# Editing an antibody Fv against SSC5D

The target is soluble scavenger receptor cysteine-rich domain-containing protein SSC5D from Clupeocephala, possibly a single domain of it: GKEWCLFWTRIWTLNIRLVNGISTCSGRVEVFRDGQWGTVFDDGWDLTDAAVVCREMGCGDAIEAIGGAYFGQGAGQIFMGSVNCLGNETILSACESRRKGMYDHSKDAGVICDRK

The starting antibody Fv has these heavy and light chains: VH: EVQLQQSGAELVKPGASVKLSCTASGFTSTNSYNHWVKQRPEQGLEWIGRIHPNNGKTRYDPKFQGKATITADTSSNSAYLQVSSLTSEDTAVYYCARDDGDDDAMHYWGQGTSVTVSS VL: DIQMTQTTSSLSASLGDRVTISCRASQDIGNNLNWYQQKPDGTVKLLIYYADELQSGVPSRFSGSGSGTDYSLTISNLEQEDVATYFCQQGDYPPYTFGGGTKLEIK

Modelled complex:
Amino acid sequence: GKEWCLFWTRIWTLNIRLVNGISTCSGRVEVFRDGQWGTVFDDGWDLTDAAVVCREMGCGDAIEAIGGAYFGQGAGQIFMGSVNCLGNETILSACESRRKGMYDHSKDAGVICDRK
Amino acid sequence: EVQLQQSGAELVKPGASVKLSCTASGFTSTNSYNHWVKQRPEQGLEWIGRIHPNNGKTRYDPKFQGKATITADTSSNSAYLQVSSLTSEDTAVYYCARDDGDDDAMHYWGQGTSVTVSS
Amino acid sequence: DIQMTQTTSSLSASLGDRVTISCRASQDIGNNLNWYQQKPDGTVKLLIYYADELQSGVPSRFSGSGSGTDYSLTISNLEQEDVATYFCQQGDYPPYTFGGGTKLEIK
């Protein structure tokens, strides 16, 4: 088993980040998986998905789900496509998603959250 | 054992609407989308759109925005395609299909429903 | 939209032949390329997905290959039941567009 007492705060590692936004609460969504950062594909990317991201980041409500690499193209693998959050997930990685074509970063997804 | 059963052929007048149904059985994945595909006589296949049957999320080819409406009813495991303001260009066979939750390929297909628009 | 092109609209071949059907995408689709068979009676089924993965229940004489923008479906040891129209389709980004189809006939 794991030592939950000592590691509760350390298990709370952010496995997402927002990159190249105007604040820490906007930007390209990147996901940490398999030891590396990758991106999210914008096919079907909507406010419900963005709300999960904004909440996970501690950034309040979502204002906008943005695609087309508005915040610039990322690198690495595209870890999540056809993201289909229900809205009540605590982290983006718990949402259903699909295997997609790899390495076309012209459609990387981003968010704009309410908090600044 | 995955089966998609579509409703029967339709003969309809221009200007009317038609609602086609597709009932699924044997699925094990909850992340599977229902897709609709159009095939006009002597022409190829056109993807119309998809719906997630449990949460109702849709995506359409822009060519069909306003022409086609996809809905679903989880209690009957059914998806529906409504085609409105019918013209002769809507005469086609309409297929429903489902992916398997892991990729975007349409792994399972219904038998097709023929719609004929005539005055 | 991603345009899918099958330049050959019909093919004629003999029983036992090896037949290759080509498909080109207007941009890199990351091997997210599917092949479907439509029989003369209208029945459609998936043959190959993700460029080279064989759908369950499809005979091993069907195979797929390619990457980037250029893809192929190969039917080895052609049988009478393979008379059909074959469509490629990209699954990379919606709308999930199809190629125009290649009709295969046995001479």
């Amino acid at each position: 088993g794991k030592e939950w007492c000592l590691f509760w705060t350390r298990i709370w590692t952010l496995n997402i980040r927002l990159v190249n936004g105007i604040s820490t609460c906007s930007g390209r969504v990147e996901v940490f998986r398999d030891g590396q950062w990758g991106t999210v594909f914008d096919d079907g990317w909507d406010l419900t998905d963005a709300a999960v991201v904004c909440r996970e980041m501690g950034c309040g409500d979502a204002i906008e789900a943005i695609g087309g690499a508005y915040f610039g193209q990322g690198a690495g693998q595209i870890f999540m496509g056809s993201v289909n959050c229900l809205g009540n997930e605590t982290i983006l990685s718990a949402c259903e998603s699909r295997r997609k074509g790899m390495y076309d970063h012209s459609k990387d997804a981003g968010v704009i959250c309410d908090r600044k | 054992e995955v089966q998609l059963q579509q409703s029967g052929a339709e003969l309809v007048k221009p200007g009317a609407s038609v609602k086609l149904s597709c009932t699924a059985s044997g699925f094990t994945s909850t992340n599977s989308y229902n897709h609709w595909v159009k095939q006009r006589p002597e022409q190829g296949l056109e993807w119309i759109g998809r719906i997630h049957p449990n949460n109702g999320k849709t995506r359409y080819d822009p060519k069909f925005q306003g022409k086609a409406t996809i809905t679903a009813d989880t209690s009957s495991n059914s998806a529906y395609l409504q085609v409105s303001s019918l013209t002769s260009e809507d005469t086609a066979v309409y297929y429903c299909a489902r992916d398997d939750g892991d990729d975007d390929a349409m792994h399972y297909w219904g038998q097709g429903t023929s719609v004929t628009v005539s005055s | 939209d991603i345009q899918m092109t099958q330049t050959t609209s019909s093919l004629s071949a003999s029983l036992g032949d090896r037949v290759t059907i080509s498909c080109r995408a207007s941009q890199d689709i990351g091997n997210n390329l599917n092949w479907y068979q439509q029989k003369p009676d209208g029945t459609v089924k998936l043959l190959i997905y993700y460029a080279d993965e064989l759908q369950s229940g499809v005979p091993s004489r069907f195979s797929g290959s390619g990457s980037g923008t250029d893809y192929s479906l190969t039917i080895s040891n052609l049988e009478q039941e393979d008379v059909a129209t074959y469509f490629c389709q990209q699954g990379d980004y919606p709308p999930y567009t199809f190629g125009g189809g290649t009709k295969l006939e046995i001479k």

The site is mostly loops, where the target presents acidic D42, D43, D46 and E96, basic R98, R99 and K100, polar N84 and aromatic F41. Numbering is sequential along each chain, rather than by an antibody convention. Every structure and binding outcome here is computed, and nothing is measured. Each variant is compared with the template, the best design so far.

## 1. Heavy N31D

Problem: Heavy N31 lies against target E96, and its backbone hydrogen-bonds to target R98. What does N31D do?

Solution: Predicted binding is unchanged, and the template stays. Both contacts persist, which probably makes the new charge beside E96 tolerable.

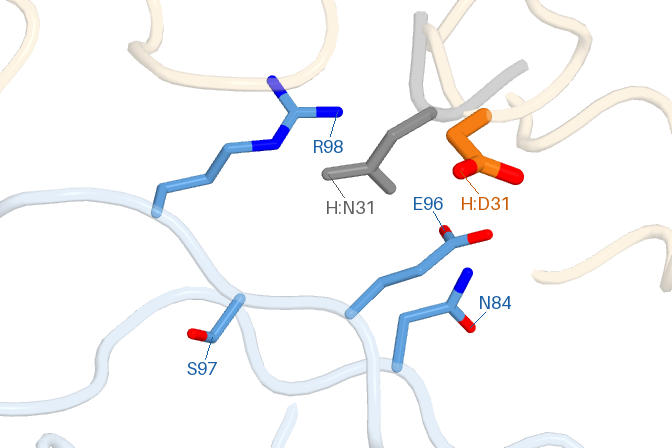
Heavy N31D is shown near target E96 and R98, with the old side chain gray, the new one orange and target residues blue. Dashes in these pictures mark polar contacts in a single prediction; the text counts only contacts that most of the models share.

## 2. Heavy D99S

Problem: Heavy D99 forms a salt bridge with target R98. How does D99S fare?

Solution: Predicted affinity falls, so D99 stays. Serine hardly reaches R98, and light Y50 loses its hydrogen bond to the target K100 backbone. The missing charge pair is the likely cause.

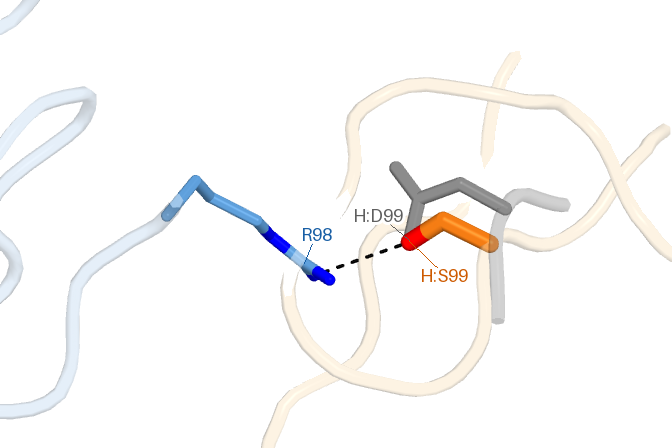
Heavy D99S is shown with target R98.

## 3. Heavy D99L

Problem: What if D99L puts a hydrophobic side chain in place of that same salt bridge?

Solution: This edit is expected to reduce affinity and is dropped. Leucine rests against target R98, but heavy N31, D103 and D104 lose their bonds to that arginine. Both replacements suggest that R98 needs an acidic partner here.

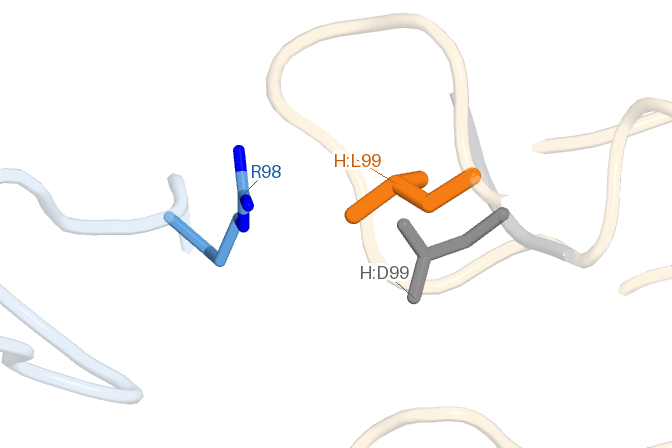
Heavy D99L is shown beside target R98.

## 4. Light G91W + Y93E

Problem: The light G91 backbone hydrogen-bonds to target K100. Light Y93 contacts target F41, D42, D43 and K107, hydrogen-bonding to D42. What follows from G91W + Y93E?

Solution: Predicted binding is greatly reduced, and the pair is discarded. The complex has no reliable modelled arrangement, so new contacts are unknown. Tryptophan may crowd the loop, or glutamate may repel the target aspartates, but neither can be singled out.

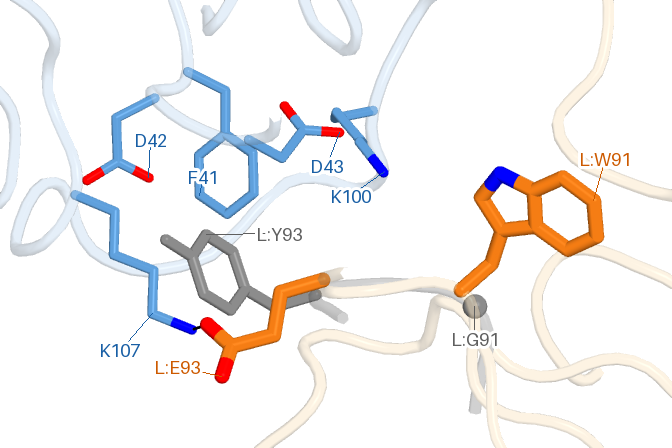
Light G91W + Y93E is shown with target F41, D42, D43, K100 and K107.

## 5. Light Y96R

Problem: Light Y96 hydrogen-bonds to target K100. What is the effect of Y96R?

Solution: Predicted affinity falls, and tyrosine remains. The K100 bond disappears, and the new arginine sits near target R98, where positive charges probably repel.

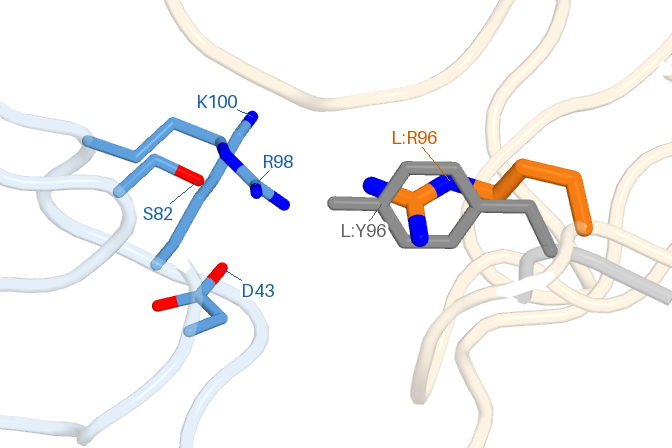
Light Y96R is shown with target D43, R98 and K100.

## 6. Light G30Y

Problem: Light G30 only grazes target G101 and M102. What does G30Y change?

Solution: Predicted binding is improved, and this variant becomes the template. Tyrosine lies against target D104, plausibly covering surface that glycine cannot reach. Elsewhere, heavy N31 gains a bond to the target S97 backbone and heavy Y33 meets target S82, while bonds to target R99 and the K100 backbone are lost.

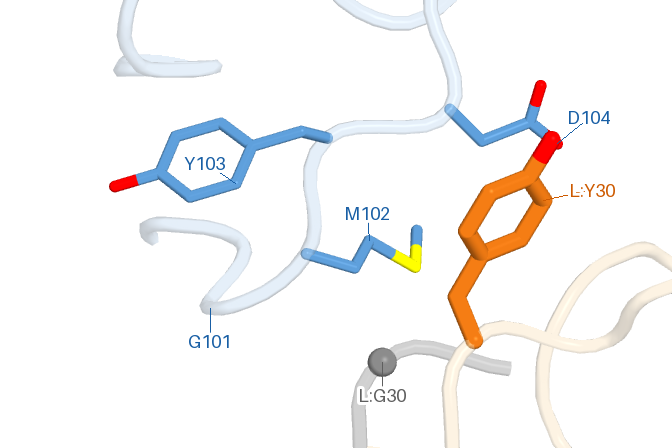
Light G30Y is shown beside target G101, M102, Y103 and D104.

## 7. Heavy D103Y

Problem: Heavy D103 hydrogen-bonds to target R98 through its backbone. How does D103Y compare?

Solution: Predicted affinity holds level, and the edit is not kept. Tyrosine makes the same backbone bond, which may explain why the side chain matters little.

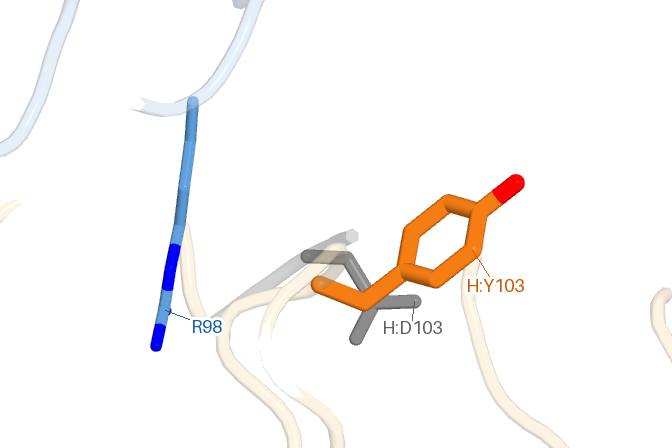
Heavy D103Y is shown with target R98.

## 8. Heavy Y33L + D102L

Problem: Heavy Y33 rests against target S82 and R98, while heavy D102 brushes target R99. What does Y33L + D102L do?

Solution: The pair is expected to reduce affinity and is set aside. L33 keeps the R98 contact but loses S82, and L102 has no lasting partner. Either edit could be responsible.

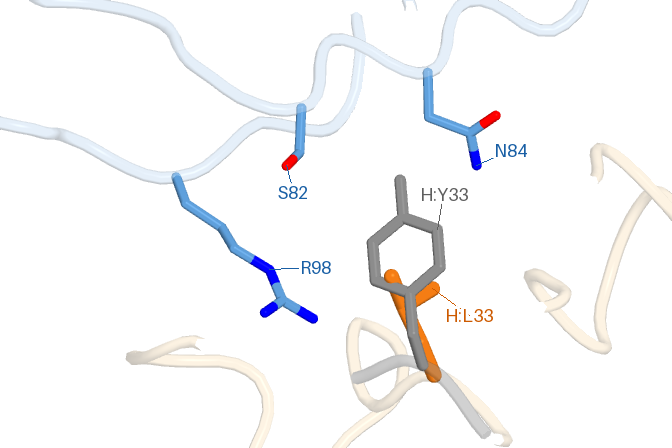
Heavy Y33L is shown with target S82, N84 and R98.

## 9. Light Y30R

Problem: Light Y30 lies against target D104. What happens with Y30R?

Solution: Predicted binding is reduced, so Y30 stays. Arginine forms a salt bridge with target D104 and contacts target Y103, while heavy R50 moves near the like-charged target R98. The local contacts do not explain the loss, though a rigid ring may suit this spot better than a flexible charge.

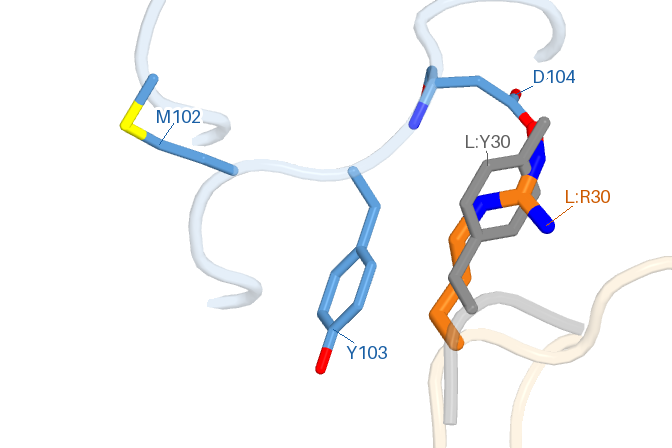
Light Y30R is shown near target M102, Y103 and D104.

## 10. Heavy N55F

Problem: Heavy N55 hydrogen-bonds to target N84. How does N55F fare?

Solution: Predicted binding is essentially unchanged, as is the template. Phenylalanine touches target N84, L86 and E96, and this packing perhaps offsets the lost hydrogen bond.

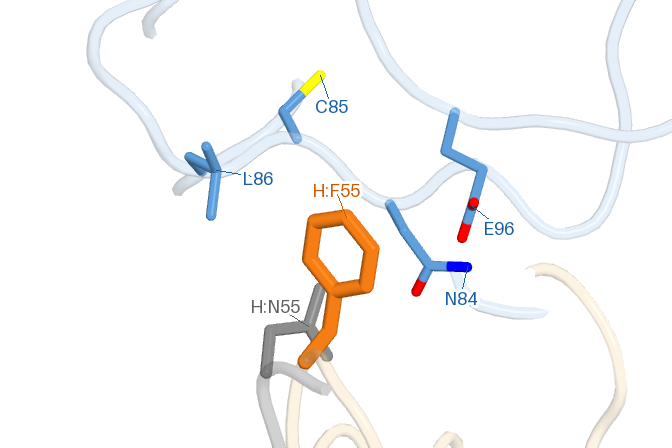
Heavy N55F is shown with target N84, L86 and E96.

## 11. Heavy N55T + light D92Y

Problem: Heavy N55 bonds to target N84, and light D92 sits near the like-charged target D104. What comes of heavy N55T + light D92Y?

Solution: Predicted affinity rises, and both edits enter the template. T55 keeps the N84 bond while reaching target L86. Y92 meets target F41 and hydrogen-bonds to target D104. Relieved repulsion and added packing are plausible reasons, but the edits' shares cannot be separated.

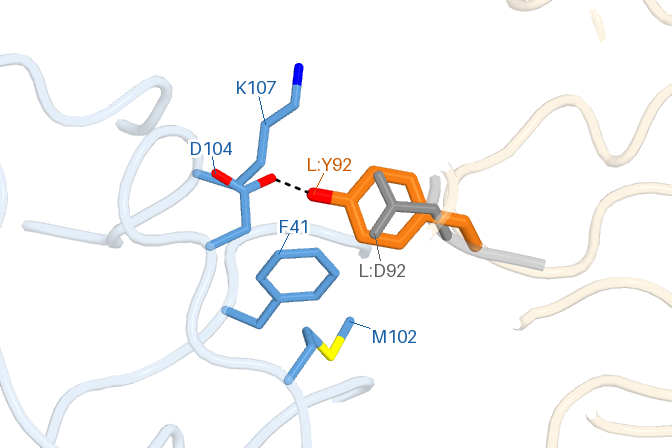
Light D92Y is shown with target F41, M102, D104 and K107.

## 12. Heavy D104S

Problem: Heavy D104 forms salt bridges with target R98 and K100. What does D104S do?

Solution: Predicted binding is reduced, and aspartate is retained. Serine scarcely touches R98, and heavy N31 and Y33 also lose contact with it. New salt bridges from heavy R50 and R59 to target D43 apparently cannot compensate.

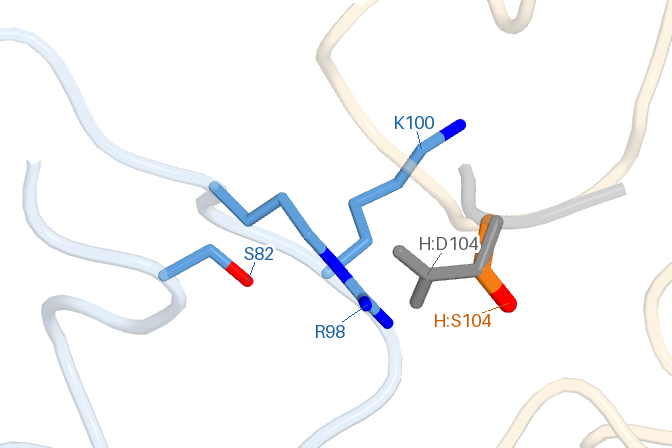
Heavy D104S is shown with target R98 and K100.

## 13. Light P94G + Y96L

Problem: Light P94 sits against target D43, which light Y96 now just brushes. How does P94G + Y96L compare?

Solution: Predicted affinity falls, so neither edit is kept. G94 makes only faint contact with D43, and L96 has no consistent partner. Lost packing or a looser loop could be the cause, and either edit may contribute.

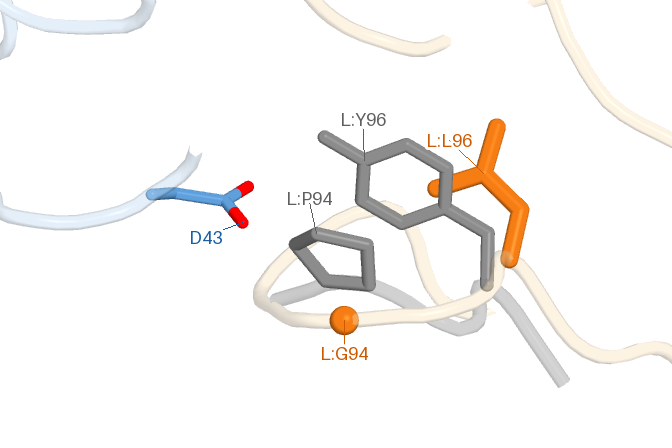
Light P94G + Y96L is shown beside target D43.

## 14. Heavy Y33V

Problem: Heavy Y33 contacts target S82 and R98 and now hydrogen-bonds to target N84. What is the effect of Y33V?

Solution: Predicted binding is about unchanged, and the template keeps Y33. Valine only skims R98, but heavy H52 and N54 gain hydrogen bonds to N84, possibly making up the difference.

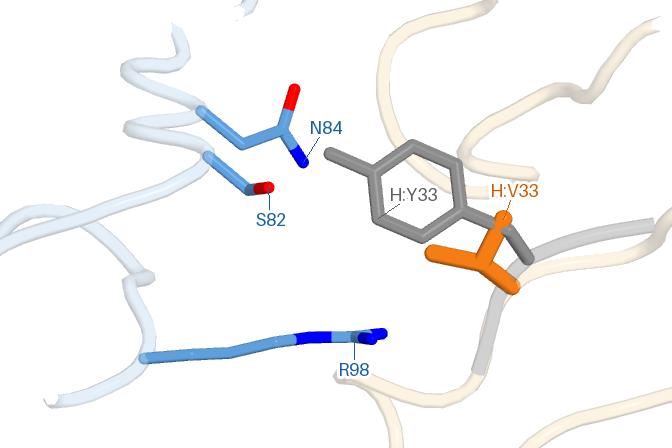
Heavy Y33V is shown with target S82, N84 and R98.

## 15. Heavy Y33W

Problem: What if Y33W places a larger ring among target S82, N84 and R98?

Solution: The edit is expected to reduce affinity and is dropped. Tryptophan lies against N84 but leaves R98, and heavy N31 loses its R98 bond. Since valine is tolerated, extra bulk disturbing the neighbours is a likelier cause than the absence of tyrosine.

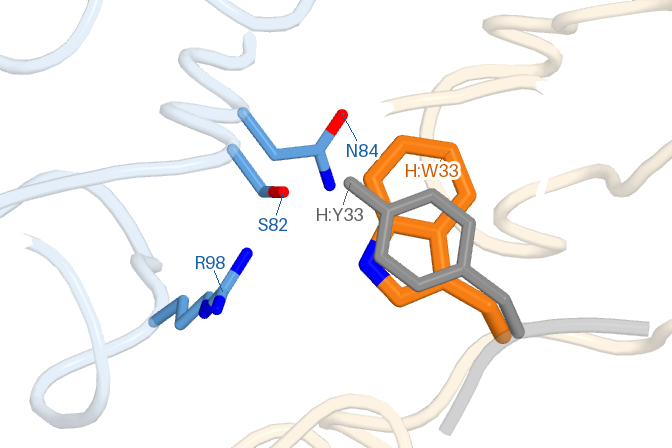
Heavy Y33W is shown among target S82, N84 and R98.

## 16. Heavy D102E + light N32V

Problem: Heavy D102 now grazes target R98, and light N32 has no stable target contact. What does heavy D102E + light N32V do?

Solution: The pair is expected to enhance affinity and joins the template. E102 lightly touches target R98 and R99, V32 brushes target M102, and heavy T55 loses its N84 bond. Heavy R50 no longer sits near R98, though heavy D104 approaches target D43. These contacts do not clearly explain the gain or credit either edit.

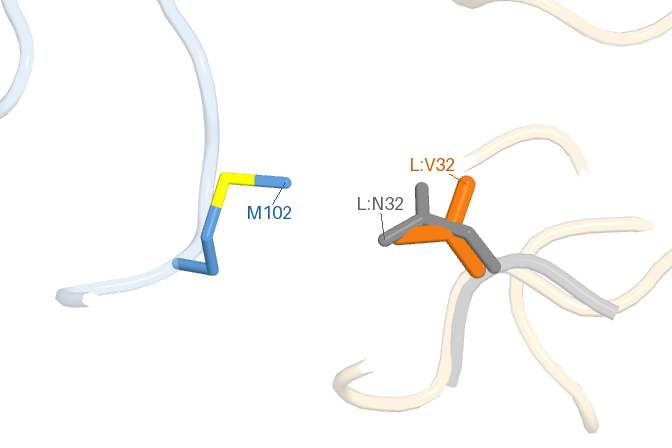
Light N32V is shown near target M102.

## What this target wants from a binder

The best design carries heavy N55T + D102E and light G30Y + N32V + D92Y. Its predicted binding is greatly improved over the start, and its interface is modelled with confidence.

Its sequence is: VH: EVQLQQSGAELVKPGASVKLSCTASGFTSTNSYNHWVKQRPEQGLEWIGRIHPNTGKTRYDPKFQGKATITADTSSNSAYLQVSSLTSEDTAVYYCARDDGEDDAMHYWGQGTSVTVSS VL: DIQMTQTTSSLSASLGDRVTISCRASQDIYNVLNWYQQKPDGTVKLLIYYADELQSGVPSRFSGSGSGTDYSLTISNLEQEDVATYFCQQGYYPPYTFGGGTKLEIK

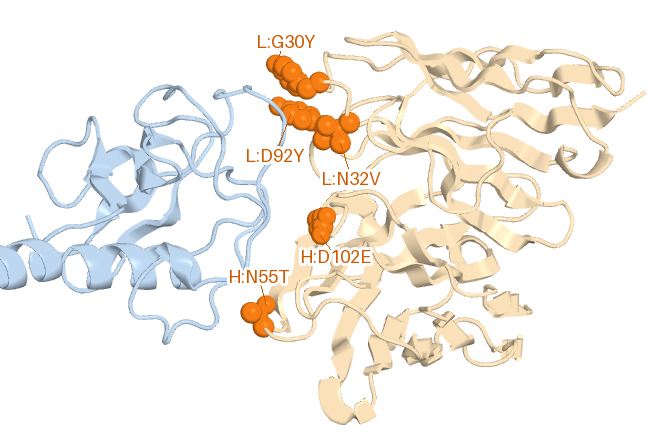
The whole final complex is shown with the target pale blue, the binder pale orange and side chains that differ from the start as orange spheres.

The predictions favor acidic side chains at heavy 99 and 104, where aspartates pair with target R98 and, from heavy 104, with K100. They also favor tyrosines at light 30, 92 and 93, which together cover target F41, D42, D43, M102, D104 and K107. The evidence is most direct for light 30, since the other tyrosines are tested only in paired edits.

Around target N84 and L86 there is more freedom: heavy 33 accepts tyrosine or valine, and heavy 55 accepts asparagine, phenylalanine or, in a paired edit, threonine. Heavy 31 and 103 bind R98 through their backbones and tolerate the replacements tried. Heavy K57 pairs with target D46 and D49 in both the starting and final models, but is untested.

The predictions argue against removing the charge at heavy 99 or 104, placing arginine at light 30 or 96, or putting tryptophan at heavy 33. They also disfavor heavy Y33L + D102L, light P94G + Y96L and, most strongly, light G91W + Y93E.